The starting design is a 72-residue minibinder that lays two helices and nearby loops against a YciI family protein from Actinomycetes.

Target sequence: MKYLALLAYEPTVWDEASEETRQAYHQAHLDFHKAVAERATLLAGEALADVDAATTMRHVDGQVALTDGPFAETVEQIGGFYLVDAPDLDVMTDLCALLPTAYAIEIRPVVTIEGFES

Starting binder sequence: SPYSVEQIVGAARISGGHYGEDFVEFILDQLPLDQAEAVAKELAKAFARSPEDLEEKLRRYDEIFEKVKARQ

This is the structural model for those sequences.
């Protein structure tokens, strides 16, 4: 089953990271990639720019409205994602437990919508 | 090394795409030299924003690789 893992964290996690902390984050991500290759399949993963680079679009009374920033104000902000094909949620949570403890990780199953998949 | 080039570059795209050249040096310093050279090239491709930026990053990351190599 495909799972989207949204990696969220407080802005200070990146802004105030020491070299030692960056090294620990990278090591955790390395361990995650290795474990995914052994137990699952990594389909995609990317880092996102900080939320100050986000643009939110809404339609208001038939017109496009653009605002700077994310669509929701949160303490923990999405900084990246992984898309993983894992056997079940238990395996997916085991894999995500390897990621940095400073992250909040929202794991959501990807659904198949009838008529969009051959 | 216990990690593939693909695994190293994939992790770096998530953990360190925001930190510039000192993070690239950290990554390369932990690798066997043959793997480090390949990773330097793939990181330049992964972080490049344009053809001009790619050429600059390839040069800069090769300089970082040579710095790491000189410590051996």
């Amino acid at each position: 089953m495909k799972y989207l893992a949204l990696l969220a964290y407080e802005p200070t996690v990146w802004d105030e990271a020491s070299e030692e902390t960056r090294q620990a984050y990278h090591q955790a991500h390395l361990d995650f990639h290795k474990a995914v290759a052994e137990r699952a399949t990594l389909l995609a993963g990317e880092a996102l720019a900080d939320v100050d680079a986000a643009t939110t679009m809404r339609h208001v009374d038939g017109q496009v409205a653009l605002t700077d920033g994310p669509f929701a104000e949160t303490v923990e902000q999405i900084g990246g994602f992984y898309l993983v094909d894992a056997p079940d949620l238990d395996v997916m949570t085991d894999l995500c437990a390897l990621l940095p403890t400073a992250y909040a990780i929202e794991i959501r199953p990807v659904v198949t919508i009838e008529g969009f998949e051959s | 090394s216990p990690y593939s080039v693909e695994q190293i570059v994939g992790a770096a795209r998530i953990s360190g795409g925001h930190y510039g050249e000192d993070f690239v040096e950290f990554i390369l310093d932990q690798l066997p030299l043959d793997q480090a050279e390949a990773v330097a090239k793939e990181l330049a491709k992964a972080f490049a924003r344009s053809p001009e930026d790619l050429e600059e990053k390839l040069r800069r990351y090769d300089e970082i690789f040579e710095k790491v190599k000189a410590r051996q």

All structures and binding effects described here are computed predictions, not measurements.

Near the binder's N-terminus, Y3 lies against a target helix. Along the binder's first helix, Q7, I8 and A11 cover target H29, L30 and H33, while R13 and I14 reach the target's strands. Binder S15, F23 and I27 gather around target H26.

Binder I14, in the first helix, rests against target H29, G45, E46 and Y82. Does I14V compromise recognition of the target?

No, predicted recognition is about the same, and the starting design stays. Valine reaches the same four residues, which suggests that the extra carbon of isoleucine contributes little.

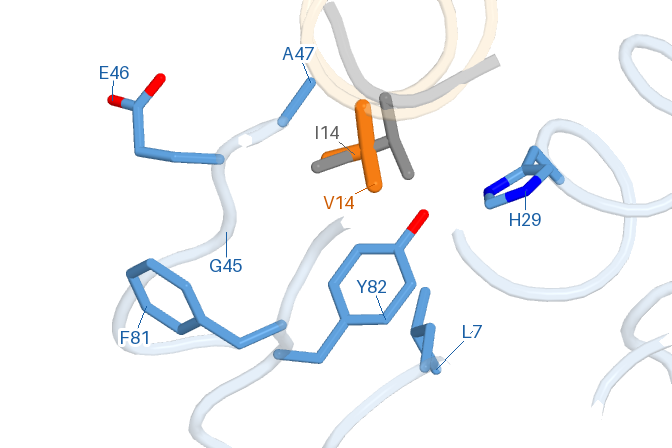
I14V among target L7, H29, G45, E46 and Y82, with the old side chain gray, the new one orange and target residues blue. These views use one predicted model apiece and draw its polar contacts as dashes; a bond that most other predictions lack is treated as absent in the text.

Binder Y3, in a loop, hydrogen-bonds to target Q27 and D31 and leans on L30 and K34. What would you expect Y3R to do to the strength of binding, if anything?

It is predicted to weaken binding greatly and is dropped. The mutant cannot be placed reliably on the target. Arginine can donate hydrogen bonds, but its flexible chain is probably a poor replacement for a flat ring lying along the helix.

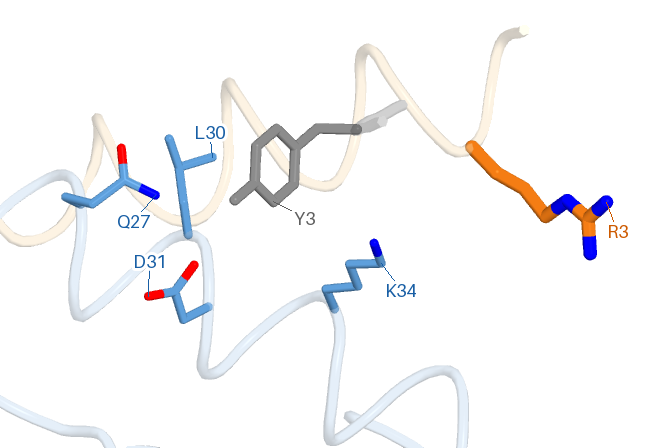
Y3R laid onto the earlier design's pose, beside target Q27, L30, D31 and K34.

Binder F23, in the second helix, touches target H26. Does F23W improve complementarity at the interface?

No, modelled binding is essentially unchanged, so phenylalanine stays. Tryptophan keeps the contact with target H26 and adds one with R22. There seems to be room for a larger ring but little reward for it.

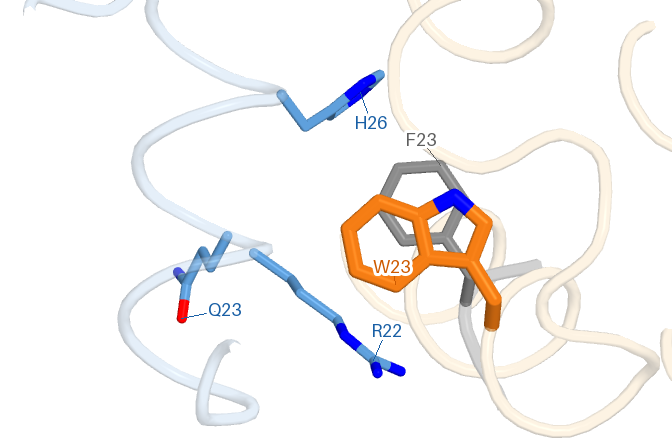
F23W beside target R22, Q23 and H26.

Binder S15, in the first helix, hydrogen-bonds to target H26, which binder F23 also touches. Do S15L and F23Q together weaken or strengthen the binder's grip?

They strengthen the predicted grip greatly, and this mutant becomes the best design so far. Leucine nestles against target W14, H26 and H29, while the new glutamine touches target R22 and hydrogen-bonds to H26. Elsewhere, binder G10 gains a backbone hydrogen bond to target H33 and binder I14 reaches target L7 and G80, although binder R13 loses its salt bridge to target E46. Plausibly, leucine fills an aromatic hollow while glutamine takes over serine's polar role, but neither substitution can be credited alone.

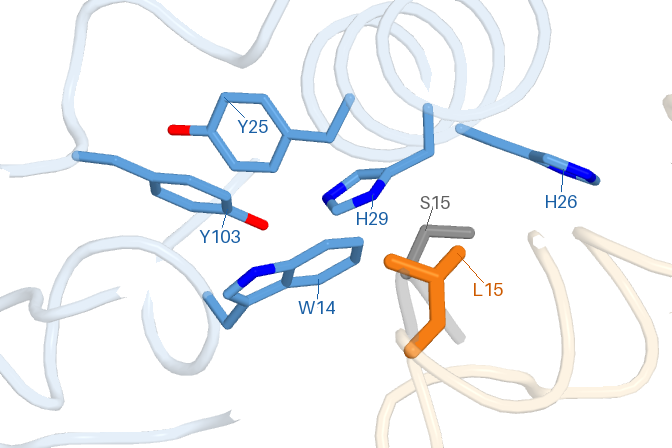
S15L among target W14, Y25, H26, H29 and Y103.

In this design, binder loop residue Y19 touches target H26, and binder Q23 contacts target R22 and H26. Does combining Y19E with Q23R compromise recognition?

Yes, predicted recognition suffers badly, and both are discarded. No dependable binding arrangement emerges. Losing an aromatic ring could be responsible, as could bringing a positive charge near target R22.

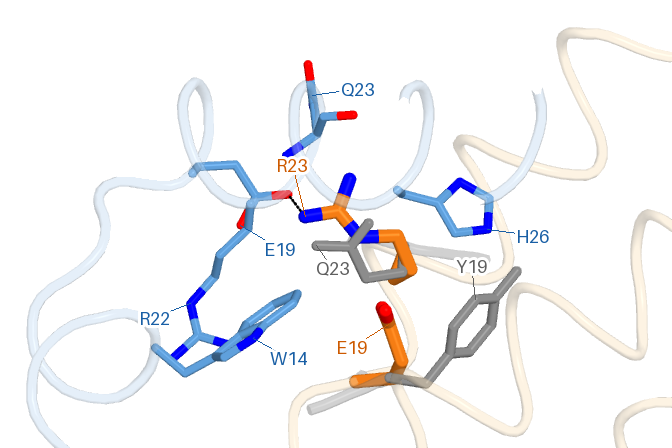
Binder Q23R and Y19E near target W14, E19, R22, Q23 and H26.

Binder G10, in the first helix, makes a backbone hydrogen bond to target H33, and binder F26, in the second, covers target Q23, H26 and Q27. What would you expect G10Q with F26L to do to binding?

The pair is computed to weaken it sharply and is not kept. The binder's position becomes uncertain. A side chain at position 10 may crowd a close approach, or leucine may cover the target helix less well than a ring does.

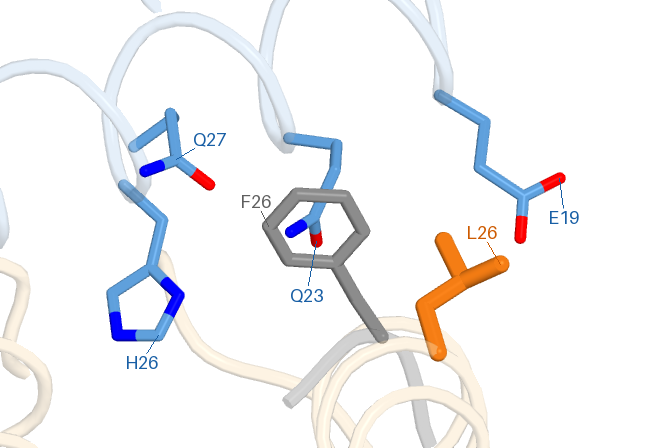
F26L beside target E19, Q23, H26 and Q27.

Binder G17, in the loop between the first two helices, has no consistent contact with the target. Does G17P improve the fit at the interface?

Yes, predicted binding improves, and G17P joins the best design so far. Proline only grazes target A47, so contacts hardly explain the gain. Its ring restricts the backbone and may hold the loop in a shape suited to binding.

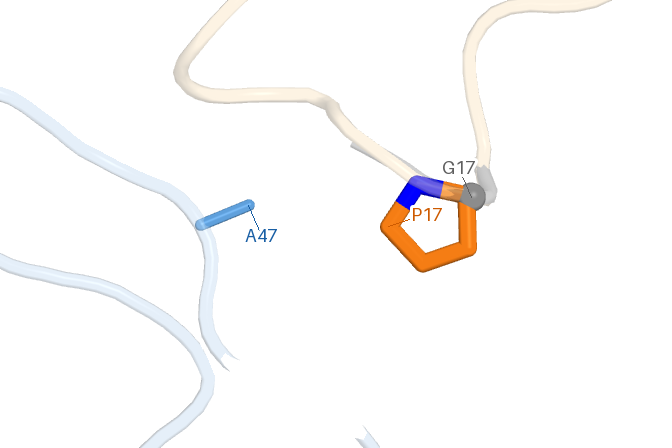
G17P near target A47.

Binder Y3 still engages target Q27, L30, D31 and K34, and binder Q23 hydrogen-bonds to target H26. Do Y3H and Q23H together loosen or tighten the grip?

They loosen the modelled grip severely, and neither is retained. The mutant has no trustworthy placement. Histidine may be too short to reproduce tyrosine's hydrogen bonds, and a need for tyrosine would agree with Y3R, but Q23H could also contribute.

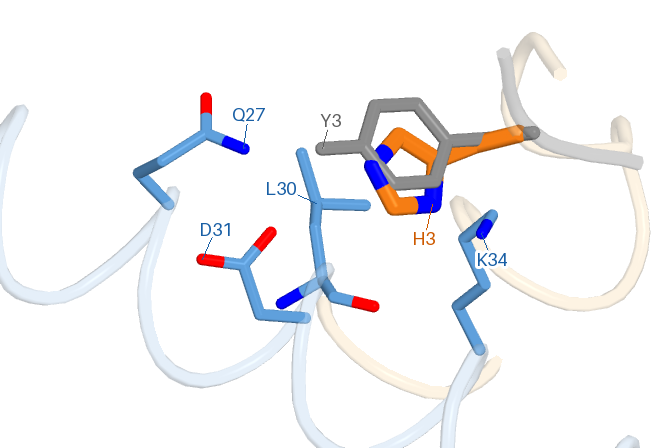
Y3H beside target Q27, L30, D31 and K34.

Binder Y19 rests its ring against target H26. Does Y19Q compromise recognition of the target?

Yes, predicted recognition is heavily compromised, and the substitution is rejected. With no reliable bound structure, new contacts cannot be assigned. This single substitution suggests that the ring matters, whether for meeting the histidine or for supporting the binder's own loop.

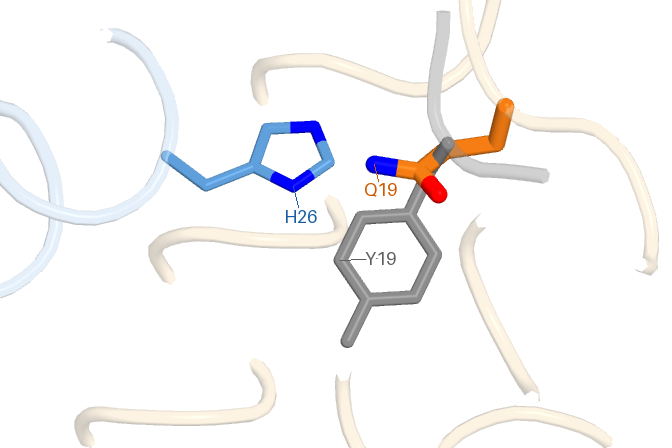
Y19Q beside target H26.

With binder Y19 still against target H26, what would you expect Y19F to do to binding strength, if anything?

It is predicted to strengthen binding, and the mutant becomes the best design so far. Phenylalanine keeps the contact with target H26. Binder I14 loses touch with target G80 and F81, and binder D22 loses a salt bridge to target R22, so the contacts do not explain the gain. Taken with the glutamine and glutamate mutants, the result suggests that this site prefers a ring without a polar group.

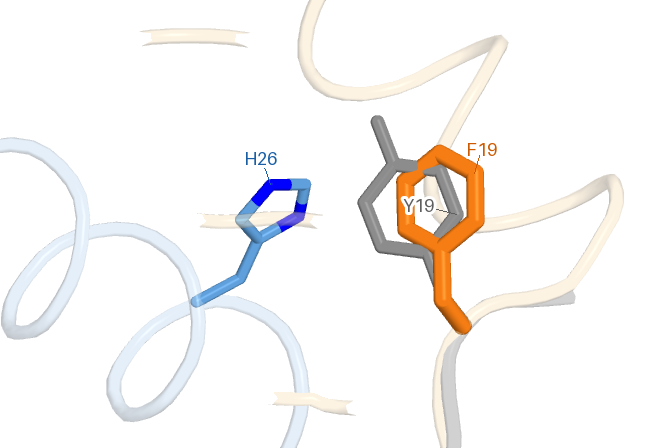
Y19F beside target H26.

Binder H18, in the same loop, leans on target W14 and makes a backbone hydrogen bond to target R22. Does H18F improve complementarity?

No, computed binding worsens, and histidine stays. Phenylalanine preserves both contacts and adds target Y9. However, the backbone hydrogen bonds from binder G10 and A11 to target H33 give way to ones from binder I8 and A12 to target H26. The larger ring may nudge the first helix into a less favorable position.

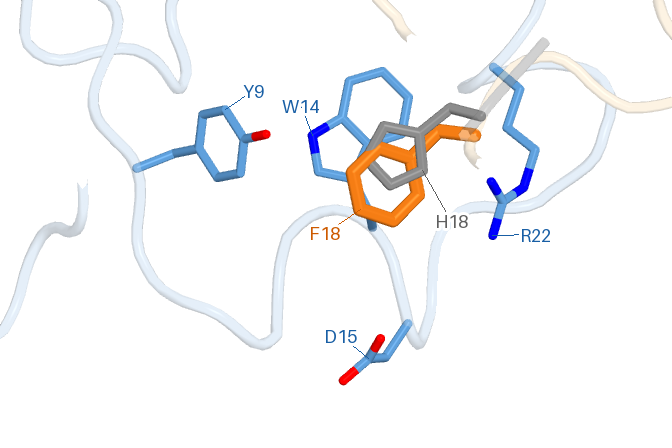
H18F among target Y9, W14, D15 and R22.

Binder R13, in the first helix, lies against target E46, while binder F26 spans target Q23, H26 and Q27. Do R13L and F26S together weaken or strengthen the grip?

They weaken the predicted grip greatly and are set aside. Leucine merely brushes target A47, serine scarcely reaches target Q23, and the backbone hydrogen bonds to target H33 disappear. Reduced packing at either site could account for the loss.

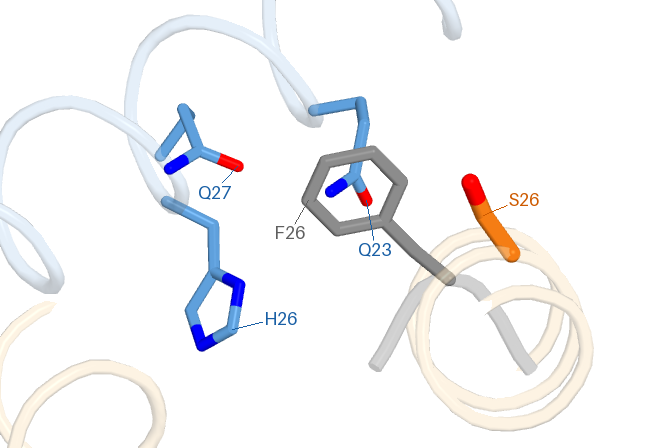
F26S beside target Q23, H26 and Q27.

Binder F26 therefore still covers target Q23, H26 and Q27. Does F26E alone compromise recognition?

Yes, modelled recognition declines, so phenylalanine is kept. Glutamate touches target Q23 and hydrogen-bonds to H26, but it misses Q27, and binder F19 loses contact with target H26. A new hydrogen bond apparently does not make up for the ring's broad coverage.

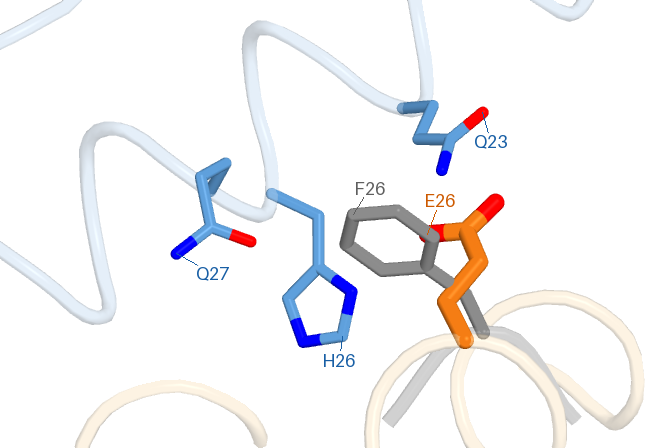
F26E beside target Q23, H26 and Q27.

In the best design so far, binder I14 contacts target L7, H29, G45, E46 and Y82. What would you expect I14V to do to binding in this setting?

Next to nothing is predicted to change, and isoleucine remains. Valine loses target L7 and H29, while binder R13 gains a hydrogen bond from its backbone to that of target A47, and binder I27 meets target H26. These changes may offset one another.

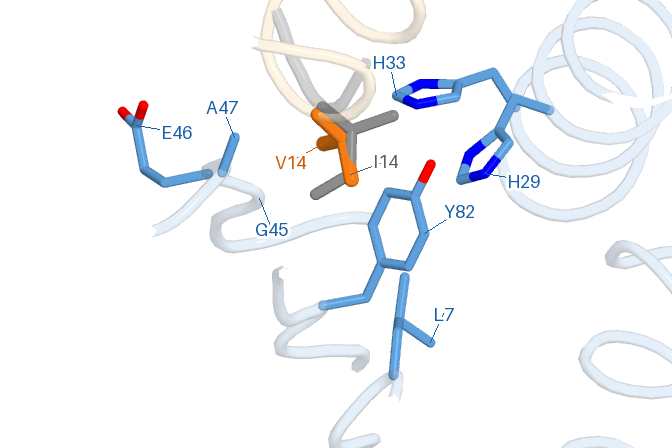
I14V among target L7, H29, G45, E46, A47 and Y82.

Binder I14 thus keeps its place between target H29 and the strand residues L7, G45, E46 and Y82. Does I14Y improve complementarity there?

No, predicted binding is far worse, and the mutant is dropped. Tyrosine keeps those neighbors, adds target A47 and hydrogen-bonds to the backbone of target E46 and F81. Yet, as with H18F, the first helix trades its backbone hydrogen bonds to target H33 for ones to H26. A pocket that accepts valine or isoleucine probably takes tyrosine only by displacing that helix.

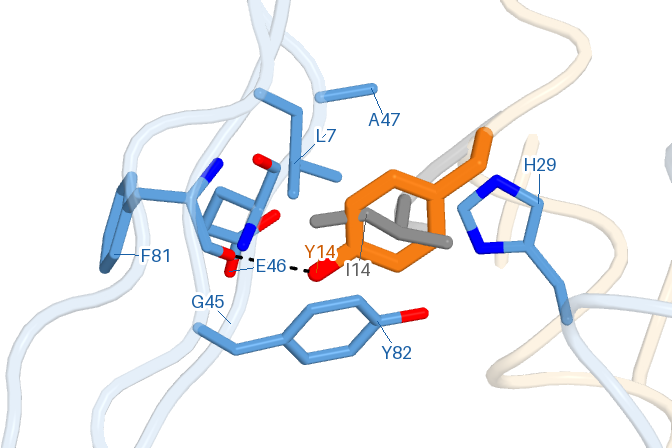
I14Y among target L7, H29, G45, E46, A47, F81 and Y82.

Binder G10 and A11 both make backbone hydrogen bonds to target H33, and A11 also sits against target H29 and L30. Do G10R and A11L together weaken or strengthen the grip?

They weaken the computed grip drastically, and neither is kept. No convincing bound arrangement is found. Larger side chains probably prevent the helix from approaching closely, although the two effects cannot be separated.

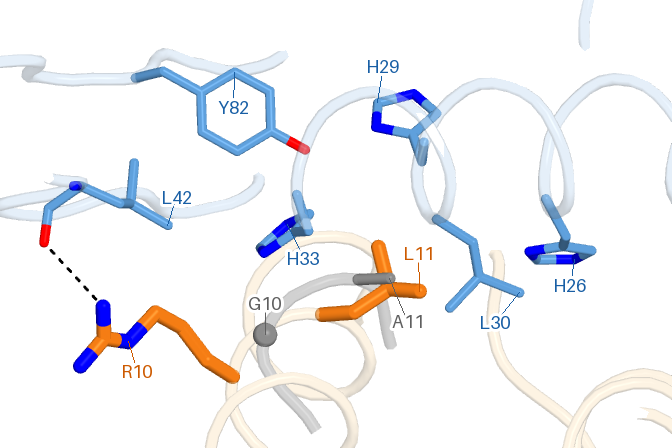
A11L and G10R near target H26, H29, L30 and H33.

The best design overall carries S15L, G17P, Y19F and F23Q. It has a confidently modelled interface and is predicted to bind far better than the starting design.

Final binder sequence: SPYSVEQIVGAARILGPHFGEDQVEFILDQLPLDQAEAVAKELAKAFARSPEDLEEKLRRYDEIFEKVKARQ

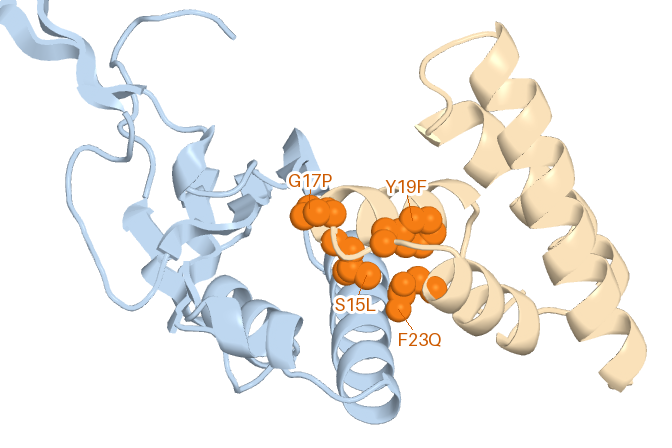
The final complex, with the target pale blue, the binder pale orange and side chains that differ from the start shown as orange spheres.

Against this target, the predictions favor a binder that closely covers the helical face from target R22 to K34 and reaches the neighboring strands. They favor tyrosine at binder position 3, hydrogen-bonding to target Q27 and D31, and a modest branched side chain, isoleucine or valine, at position 14. Around target H26, they favor phenylalanine at binder positions 19 and 26, along with leucine 15 and glutamine 23, whose benefit is seen only as a pair. In the binder's loop, proline suits position 17, and histidine fares better than phenylalanine at 18.

Small residues look safest at binder positions 10 and 11, though that evidence comes from double mutants. The predictions discourage replacing the rings at binder positions 3, 19 and 26 with flexible polar or charged side chains. They also discourage added bulk at 14 or 18, where extra contacts come with the loss of the first helix's backbone hydrogen bonds to target H33.